# Fitting an antibody to the strands and loops of an inhibitor I9 domain

An exposed patch of strands and loops poses a chemical problem: a binder has to bury greasy side chains while satisfying the polar groups that lose their water alongside them. Here the patch belonged to an inhibitor I9 domain-containing protein from Bacteroidales, and the binder was an antibody Fv.

The target sequence was: MDKISFELQREMNSRPFGEFDVIITLMEGVNADSLNLKSYRVLMSNILAARLTAKEVQALAQNEGVEAIEPDAQVGIL

The starting design was: VH: QVQLVQSGAEVKKPGASVKVSCKASGYTFTRYFLHWVRQAPGQGLEWVGWIKPGSGRTFYAQKFRGRVTMTRDTSISTAYMELSRLRSDDTAVYYCARIVFYHFPGEDSSAPWGRGTLVTVSS VL: QAVLTQPPSVSGAPGQRVTISCTGSSSVLGEGYPVHWYQQLPGTAPKLLIYENDKRDSGVPDRFSGSKSGTSASLAITGLQAEDEADYYCQSHDKSIDTDVFGGGTQLTVL

The two are predicted to dock like this:
């Protein structure tokens, strides 16, 4: 239902002008170029990695081609 | 510890279907993609598709669309891959894998594969 | 022929350095299409070794390293050890067919 994960929303609320490393899951058949991202990496089919502002995350959540936006949790793994 | 335990070997005739299971433990089943990869005897790896267990959404390699169905039962942390209209060239070991390019804080970062399920299709 | 091309085999002596190449078109190895590497020991399932071109997975020794330049990627293994004898696969997403693809695999022999 909510495309932005709870964890990511919490991070954005605490740092509203920050940048966030995210994992973006696309709906089947969606072309990543249609998302108008400045840059991204395609990790696997329909799974992108990008570094985005909170505004960019919120804009992506309105895109019907985006299923989910989650934190890229690799940072902070000890 | 993170584990993926797969169902046992299967022997099928051409035209039949097979359903392989993959039971996950040691991590939050719904948070990570689960991939299916196969390997024919003496051959390399071939990606079949993925499922996101939380939503149940799937993505299949074009070669398998129309023949493969990936499902899950979140109450028992188990994923399934069903392949229909089997042919002899579907003979392979089928792996489920948690391929982790990301994970949530406080969870095991390992990227385990199941031990594989041999599916033999013979006439 | 595989979309991602790897040499079928490579070999090296203990303590030496070997490299395994992975080449393809810009649809699999272009900008924004990182390569991942997997190790498969004899009789076992594969495991992730390197992701996003040059990042080692947890627990992977630093004698394994990856790189990518243009449409060519490379896995390097220094200080070669007997336990490194395995099959190695590169993987990327192929934009042209919207599918994840593996290279054909490289058998590493330690002499």
């Amino acid at each position: 239902m909510d495309k932005i994960s709870f964890e990511l929303q919490r991070e954005m609320n605490s740092r509203p002008f920050g940048e966030f490393d995210v994992i973006i899951t696309l709906m089947e058949g969606v072309n990543a170029d249609s998302l108008n991202l400045k840059s991204y990496r395609v990790l696997m089919s329909n799974i992108l990695a990008a570094r985005l502002t909170a505004k960019e995350v919120q804009a992506l959540a309105q895109n019907e081609g985006v299923e989910a936006i989650e934190p890229d949790a690799q940072v902070g793994i000890l | 510890q993170v584990q993926l335990v797969q169902s046992g070997a299967e022997v099928k005739k051409p035209g039949a279907s097979v359903k392989v299971s993959c039971k996950a433990s040691g991590y939050t089943f719904t948070r990570y993609f689960l991939h299916w990869v196969r390997q024919a005897p003496g051959q390399g790896l071939e990606w079949v598709g993925w499922i996101k267990p939380g939503s149940g959404r799937t993505f299949y390699a074009q070669k398998f669309r129309g023949r493969v169905t990936m499902t899950r039962d979140t109450s028992i942390s188990t994923a399934y891959m069903e392949l229909s209209r089997l042919r002899s060239d579907d003979t392979a070991v089928y792996y489920c894998a948690r391929i982790v390019f990301y994970h949530f804080p406080g969870e095991d970062s390992s990227a385990p594969w199941g031990r594989g399920t041999l599916v033999t299709v013979s006439s | 022929q595989a979309v991602l091309t790897q040499p079928p085999s490579v070999s090296g002596a203990p303590g030496q350095r070997v490299t395994i190449s992975c080449t393809g078109s810009s649809s699999v190895l272009g900008e924004g299409y990182p390569v991942h590497w997997y190790q498969q020991l004899p009789g076992t399932a594969p495991k992730l070794l390197i992701y996003e071109n040059d990042k080692r997975d947890s627990g992977v020794p630093d004698r394994f390293s990856g790189s990518k330049s243009g449409t060519s990627a490379s896995l390097a293994i220094t200080g070669l050890q007997a336990e490194d004898e395995a099959d190695y696969y590169c993987q990327s997403h192929d934009k042209s067919i919207d599918t994840d693809v593996f290279g054909g695999g490289t058998q590493l022999t330690v002499l």

All structures and binding outcomes were computed predictions, not assay results. Antibody residues are marked VH or VL and numbered sequentially along each chain. Each mutant was compared with the parent sequence, meaning the best design up to that point, and only a predicted gain was carried forward.

## 1. VL Y51D

The VL Y51D mutant was predicted to lose affinity. A framework aromatic became a small acid, but neither design could be placed reliably on the target, so contacts offered no explanation.

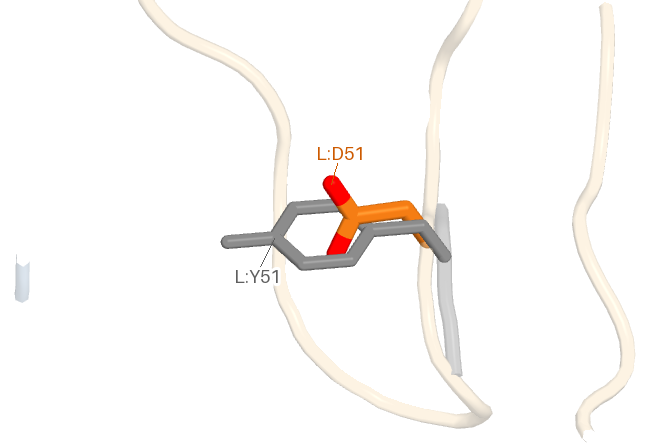
VL Y51D, with the old binder overlaid on the new pose, old side chain gray and new orange; target residues, blue in close-ups, were too distant to draw. Dashes in these pictures mark polar contacts in a single prediction; a bond that most other predictions lack is treated as absent in the text.

## 2. VH F59W

If tested, VH F59W was expected to trail the parent sequence. The substitution enlarged a ring in CDR-H2, but with both poses uncertain, the reason stayed unclear.

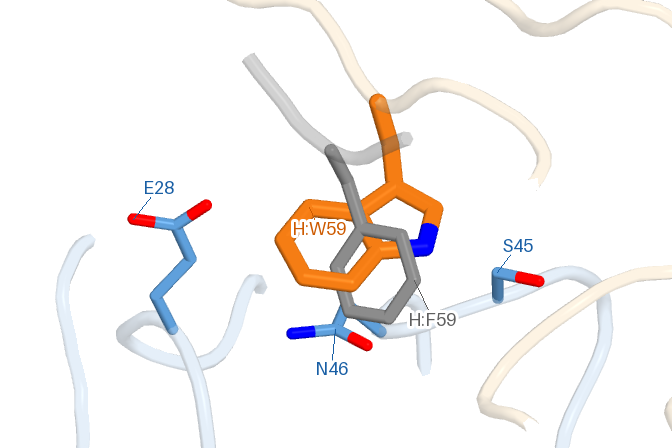
VH F59W with target E28, S45 and N46.

## 3. VL P34V

For VL P34V, the computed verdict was a gain, and it entered the parent sequence. A well-defined pose appeared, with this CDR-L1 valine resting against target R41 and L43 and sharing a backbone hydrogen bond with target V42. Proline lacks an amide hydrogen and restricts the backbone, so a compact replacement plausibly let the loop pair with the strand.

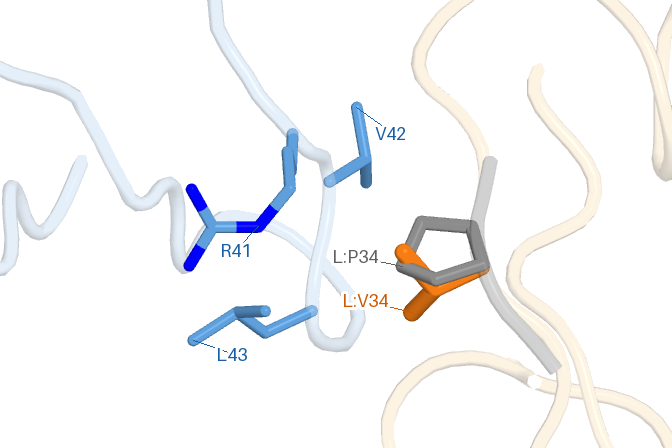
VL P34V with target R41, V42 and L43.

## 4. VH Y102G

The VH Y102G mutant was predicted to keep about the same affinity. The CDR-H3 tyrosine had lain against target I23, D72 and A73, whereas glycine only grazed the last two. Apparently the ring contributed little overall.

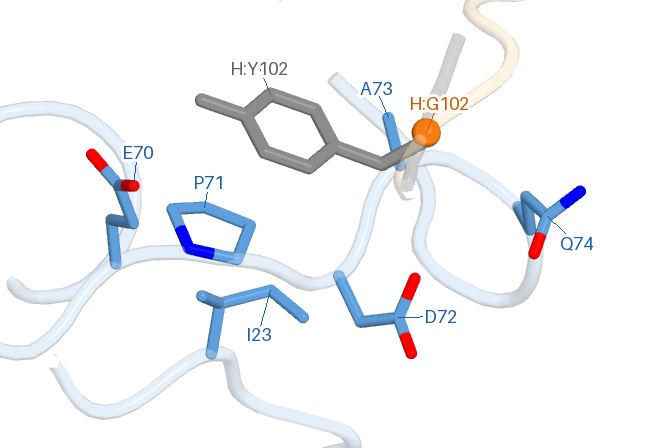
VH Y102G with target I23 and E70 through Q74.

## 5. VH F101H and VH Y102F

Together, VH F101H and Y102F were expected to fall far behind the parent sequence. VH F101 had covered target L43 and M44, its backbone bonding to target Q74, and now no dependable pose remained. Since position 102 had tolerated glycine, a polar histidine against that greasy pair was the likelier cause, though it was never tried alone.

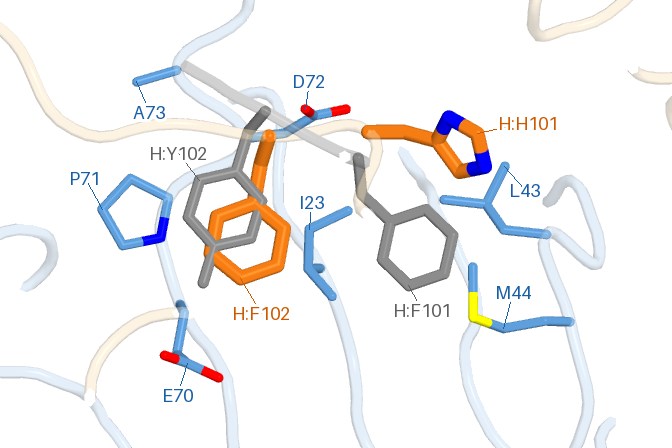
VH F101H and Y102F with target I23, L43, M44 and E70 through A73.

## 6. VL V34W

The computed verdict on VL V34W was a large loss. Valine's fit against target R41 through L43 gave way to an uncertain pose. Tryptophan kept the amide hydrogen, but its bulk probably held the loop off the strand.

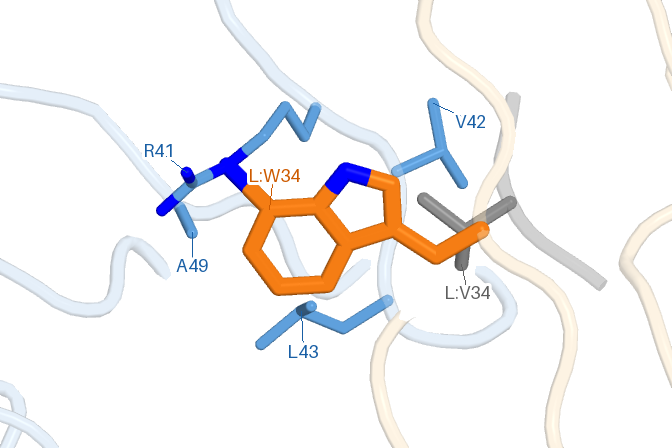
VL V34W with target R41, V42, L43 and A49.

## 7. VH Y102K

The VH Y102K mutant was predicted to roughly match its parent's affinity. Lysine gave up target I23 and A73, formed a salt bridge with target D21, and lay along D72 and Q74. The pose shifted, bringing VH Y32 onto target Q74 and VH F33 onto target I23. The gains and losses seemed to cancel.

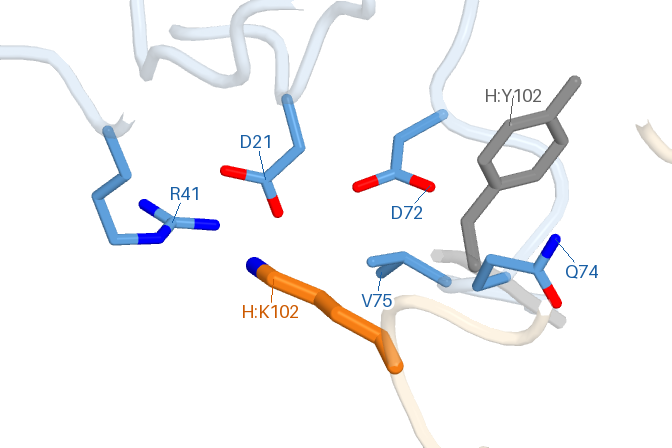
VH Y102K, with the old binder overlaid on the new pose, beside target D21, R41, D72, Q74 and V75.

## 8. VH H103F and VL H36F

If tested, VH H103F with VL H36F was expected to come out behind. Either ring at VH 103 merely brushed the target. In CDR-L1, however, phenylalanine could not replace the hydrogen bond from VL H36 to the target L43 backbone, and elsewhere VH F59 left target E28. The missing bond was a plausible cause, although the pair could not establish it.

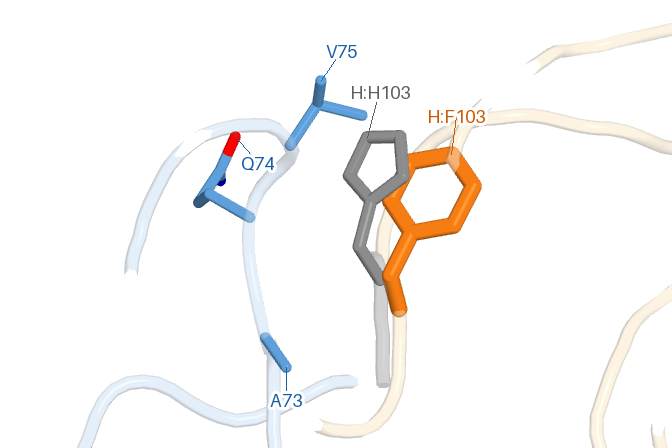
VH H103F with target A73, Q74 and V75.

## 9. VL H93V

For VL H93V, the modelled verdict was a gain, making it the new parent sequence. The CDR-L3 histidine had touched target V42 and hydrogen-bonded to S45, while valine sat against V42 and M44. VH H35 replaced VH W50 against target M44, and VH F59 lost target E28. A better nonpolar fit around the methionine may have outweighed the lost bond.

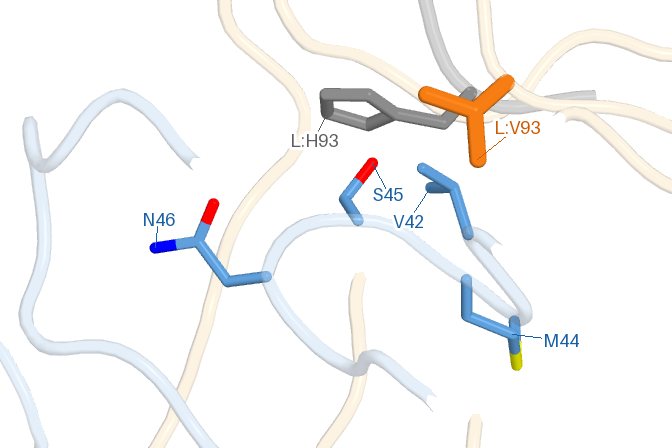
VL H93V with target V42, M44, S45 and N46.

## 10. VH V100S

The VH V100S mutant was predicted to hold its affinity. This CDR-H3 valine had no persistent target contact, and serine only skimmed target Q74, so little seemed to be at stake.

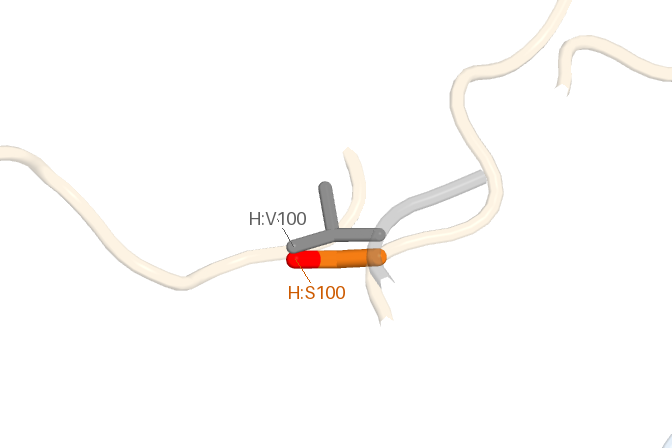
VH V100S, with no target residue near enough to draw.

## 11. VH H35F

VH H35F was expected to finish level with the parent sequence. Both CDR-H1 rings leaned on target M44, and the return of VH W50 to that methionine brought no clear advantage.

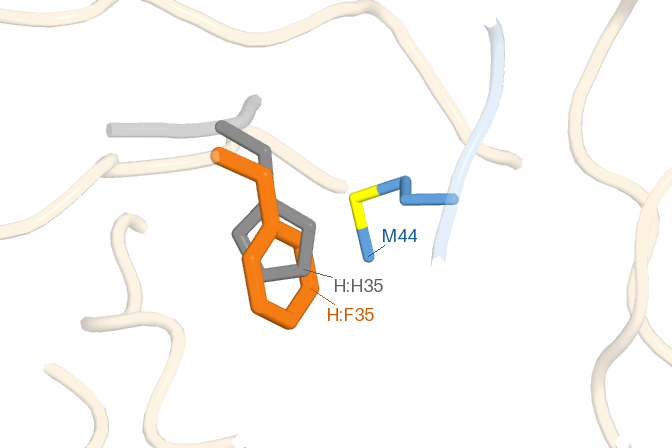
VH H35F with target M44.

## 12. VL D100H

The computed verdict on VL D100H was a heavy loss. The CDR-L3 aspartate had pressed against target M44 and woven hydrogen bonds with S45, involving both backbones. With histidine, the pose became unreliable, probably because a larger, mostly neutral ring could not reproduce the carboxylate's geometry.

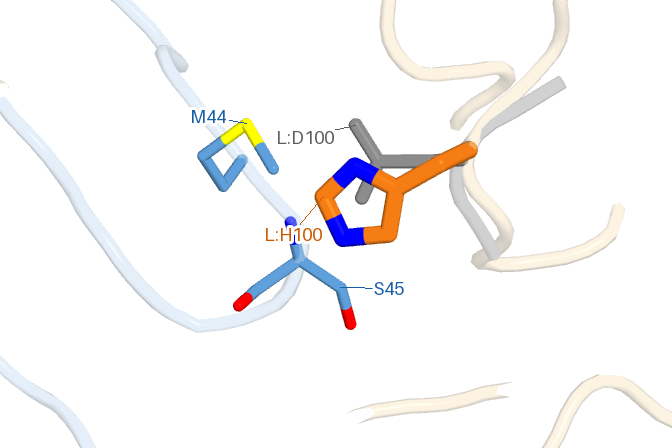
VL D100H with target M44 and S45.

## 13. VH H103F

Alone, VH H103F was predicted to leave affinity about unchanged. Both rings just reached target A73 and Q74. That pointed to VL H36F as the liability in mutant 8, although the parent sequence had since changed.

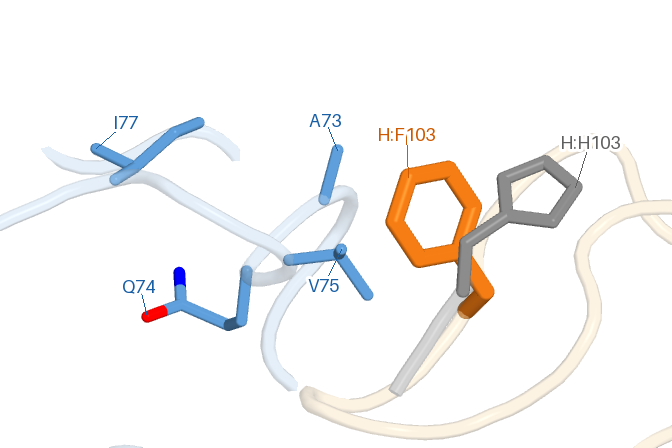
VH H103F with target A73, Q74, V75 and I77.

## 14. VH F101E and VL D100P

If tested, VH F101E with VL D100P was expected to land far behind. No trustworthy pose survived. Glutamate put a charge where phenylalanine had covered target L43 and M44, while proline removed the carboxylate and amide hydrogen facing target S45. Either could have done the damage.

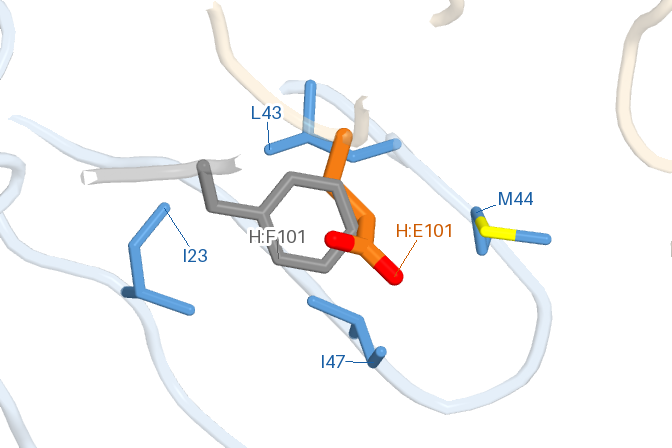
VH F101E, overlaid on the earlier pose, with target I23, L43, M44 and I47.

## 15. VH V100P and VH Y102L

For VH V100P with Y102L, the predicted verdict was a gain, and both were kept. Leucine retained target I23 and exchanged D72 for E70. Proline, like valine, made no lasting contact, but may have stiffened CDR-H3. The backbone bond between VL V34 and target V42, which had lapsed along the way, returned. Neither substitution could be credited alone.

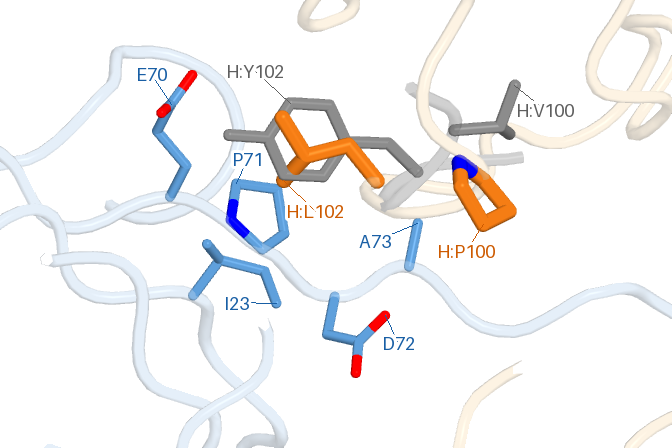
VH V100P and Y102L with target I23 and E70 through A73.

## 16. VH F33Y and VL G32F

The mutant combining VH F33Y and VL G32F was predicted to bind about as well as its parent. The CDR-H1 tyrosine kept target I47 and added hydrogen bonds to T25 and E70. The CDR-L1 phenylalanine kept glycine's backbone bond with target V42 and reached Y40. VH H103 and F104 also engaged target Q74 and A73, respectively, but VL V34 lost its backbone bond. That loss, and the cost of stripping water from polar groups, may have offset the additions.

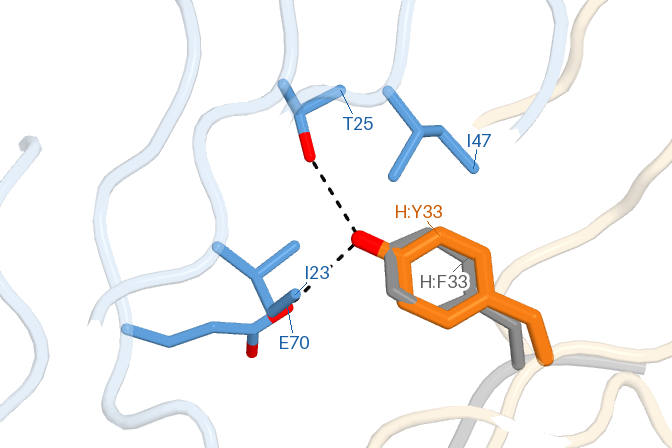
VH F33Y with target I23, T25, I47 and E70.

## 17. VH I99V

VH I99V was expected to come out ahead, and it was retained. Both side chains touched target M44, but with valine, VH P100 also reached that methionine and VH F104 met target A73. Trimming one carbon perhaps let CDR-H3 settle closer.

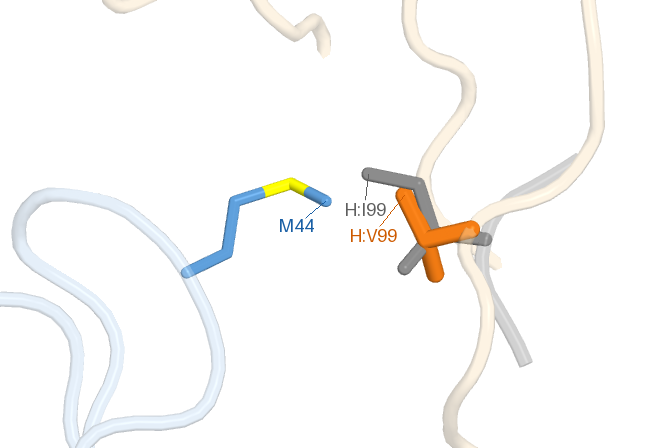
VH I99V with target M44.

## What the target asked of a binder

The best design carried VL P34V and H93V with VH I99V, V100P and Y102L. It was predicted to bind far better than the start, through a well-defined interface.

Its sequence was: VH: QVQLVQSGAEVKKPGASVKVSCKASGYTFTRYFLHWVRQAPGQGLEWVGWIKPGSGRTFYAQKFRGRVTMTRDTSISTAYMELSRLRSDDTAVYYCARVPFLHFPGEDSSAPWGRGTLVTVSS VL: QAVLTQPPSVSGAPGQRVTISCTGSSSVLGEGYVVHWYQQLPGTAPKLLIYENDKRDSGVPDRFSGSKSGTSASLAITGLQAEDEADYYCQSVDKSIDTDVFGGGTQLTVL

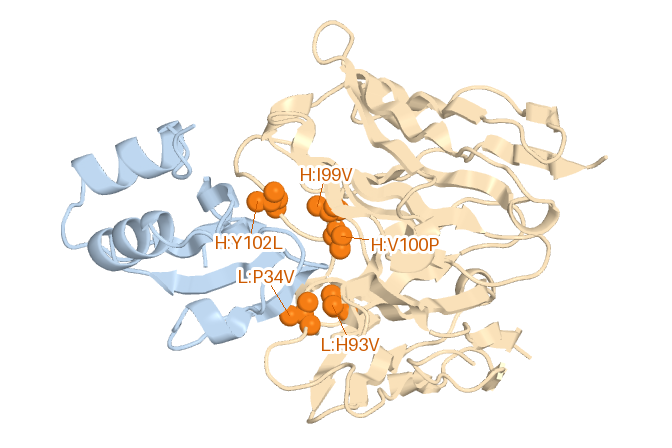
The whole final complex, with the target pale blue, the binder pale orange and side chains differing from the start as orange spheres.

The predictions favored a largely nonpolar enclosure for target M44, built from a phenylalanine at VH 101, compact valines at VH 99 and VL 93, and neighboring rings. Around it, they favored specific hydrogen bonds: the backbones of VL G32 and a small VL V34 paired with target V42, VL H36 held the target L43 backbone, and VL D100 gripped target S45. Proline at VH 100 and leucine at VH 102 were favored as a pair. Salt bridges, including VH K52 to target E70 and VL E52 to target R41, appeared in the model but were never probed.

The predictions argued against proline or great bulk at VL 34 and histidine at VL 100. Less directly, they argued against polar residues at VH 101 and against losing the hydrogen bond at VL 36. VH 100, 102 and 103 tolerated the single substitutions tried, and extra contacts alone did not ensure stronger predicted binding.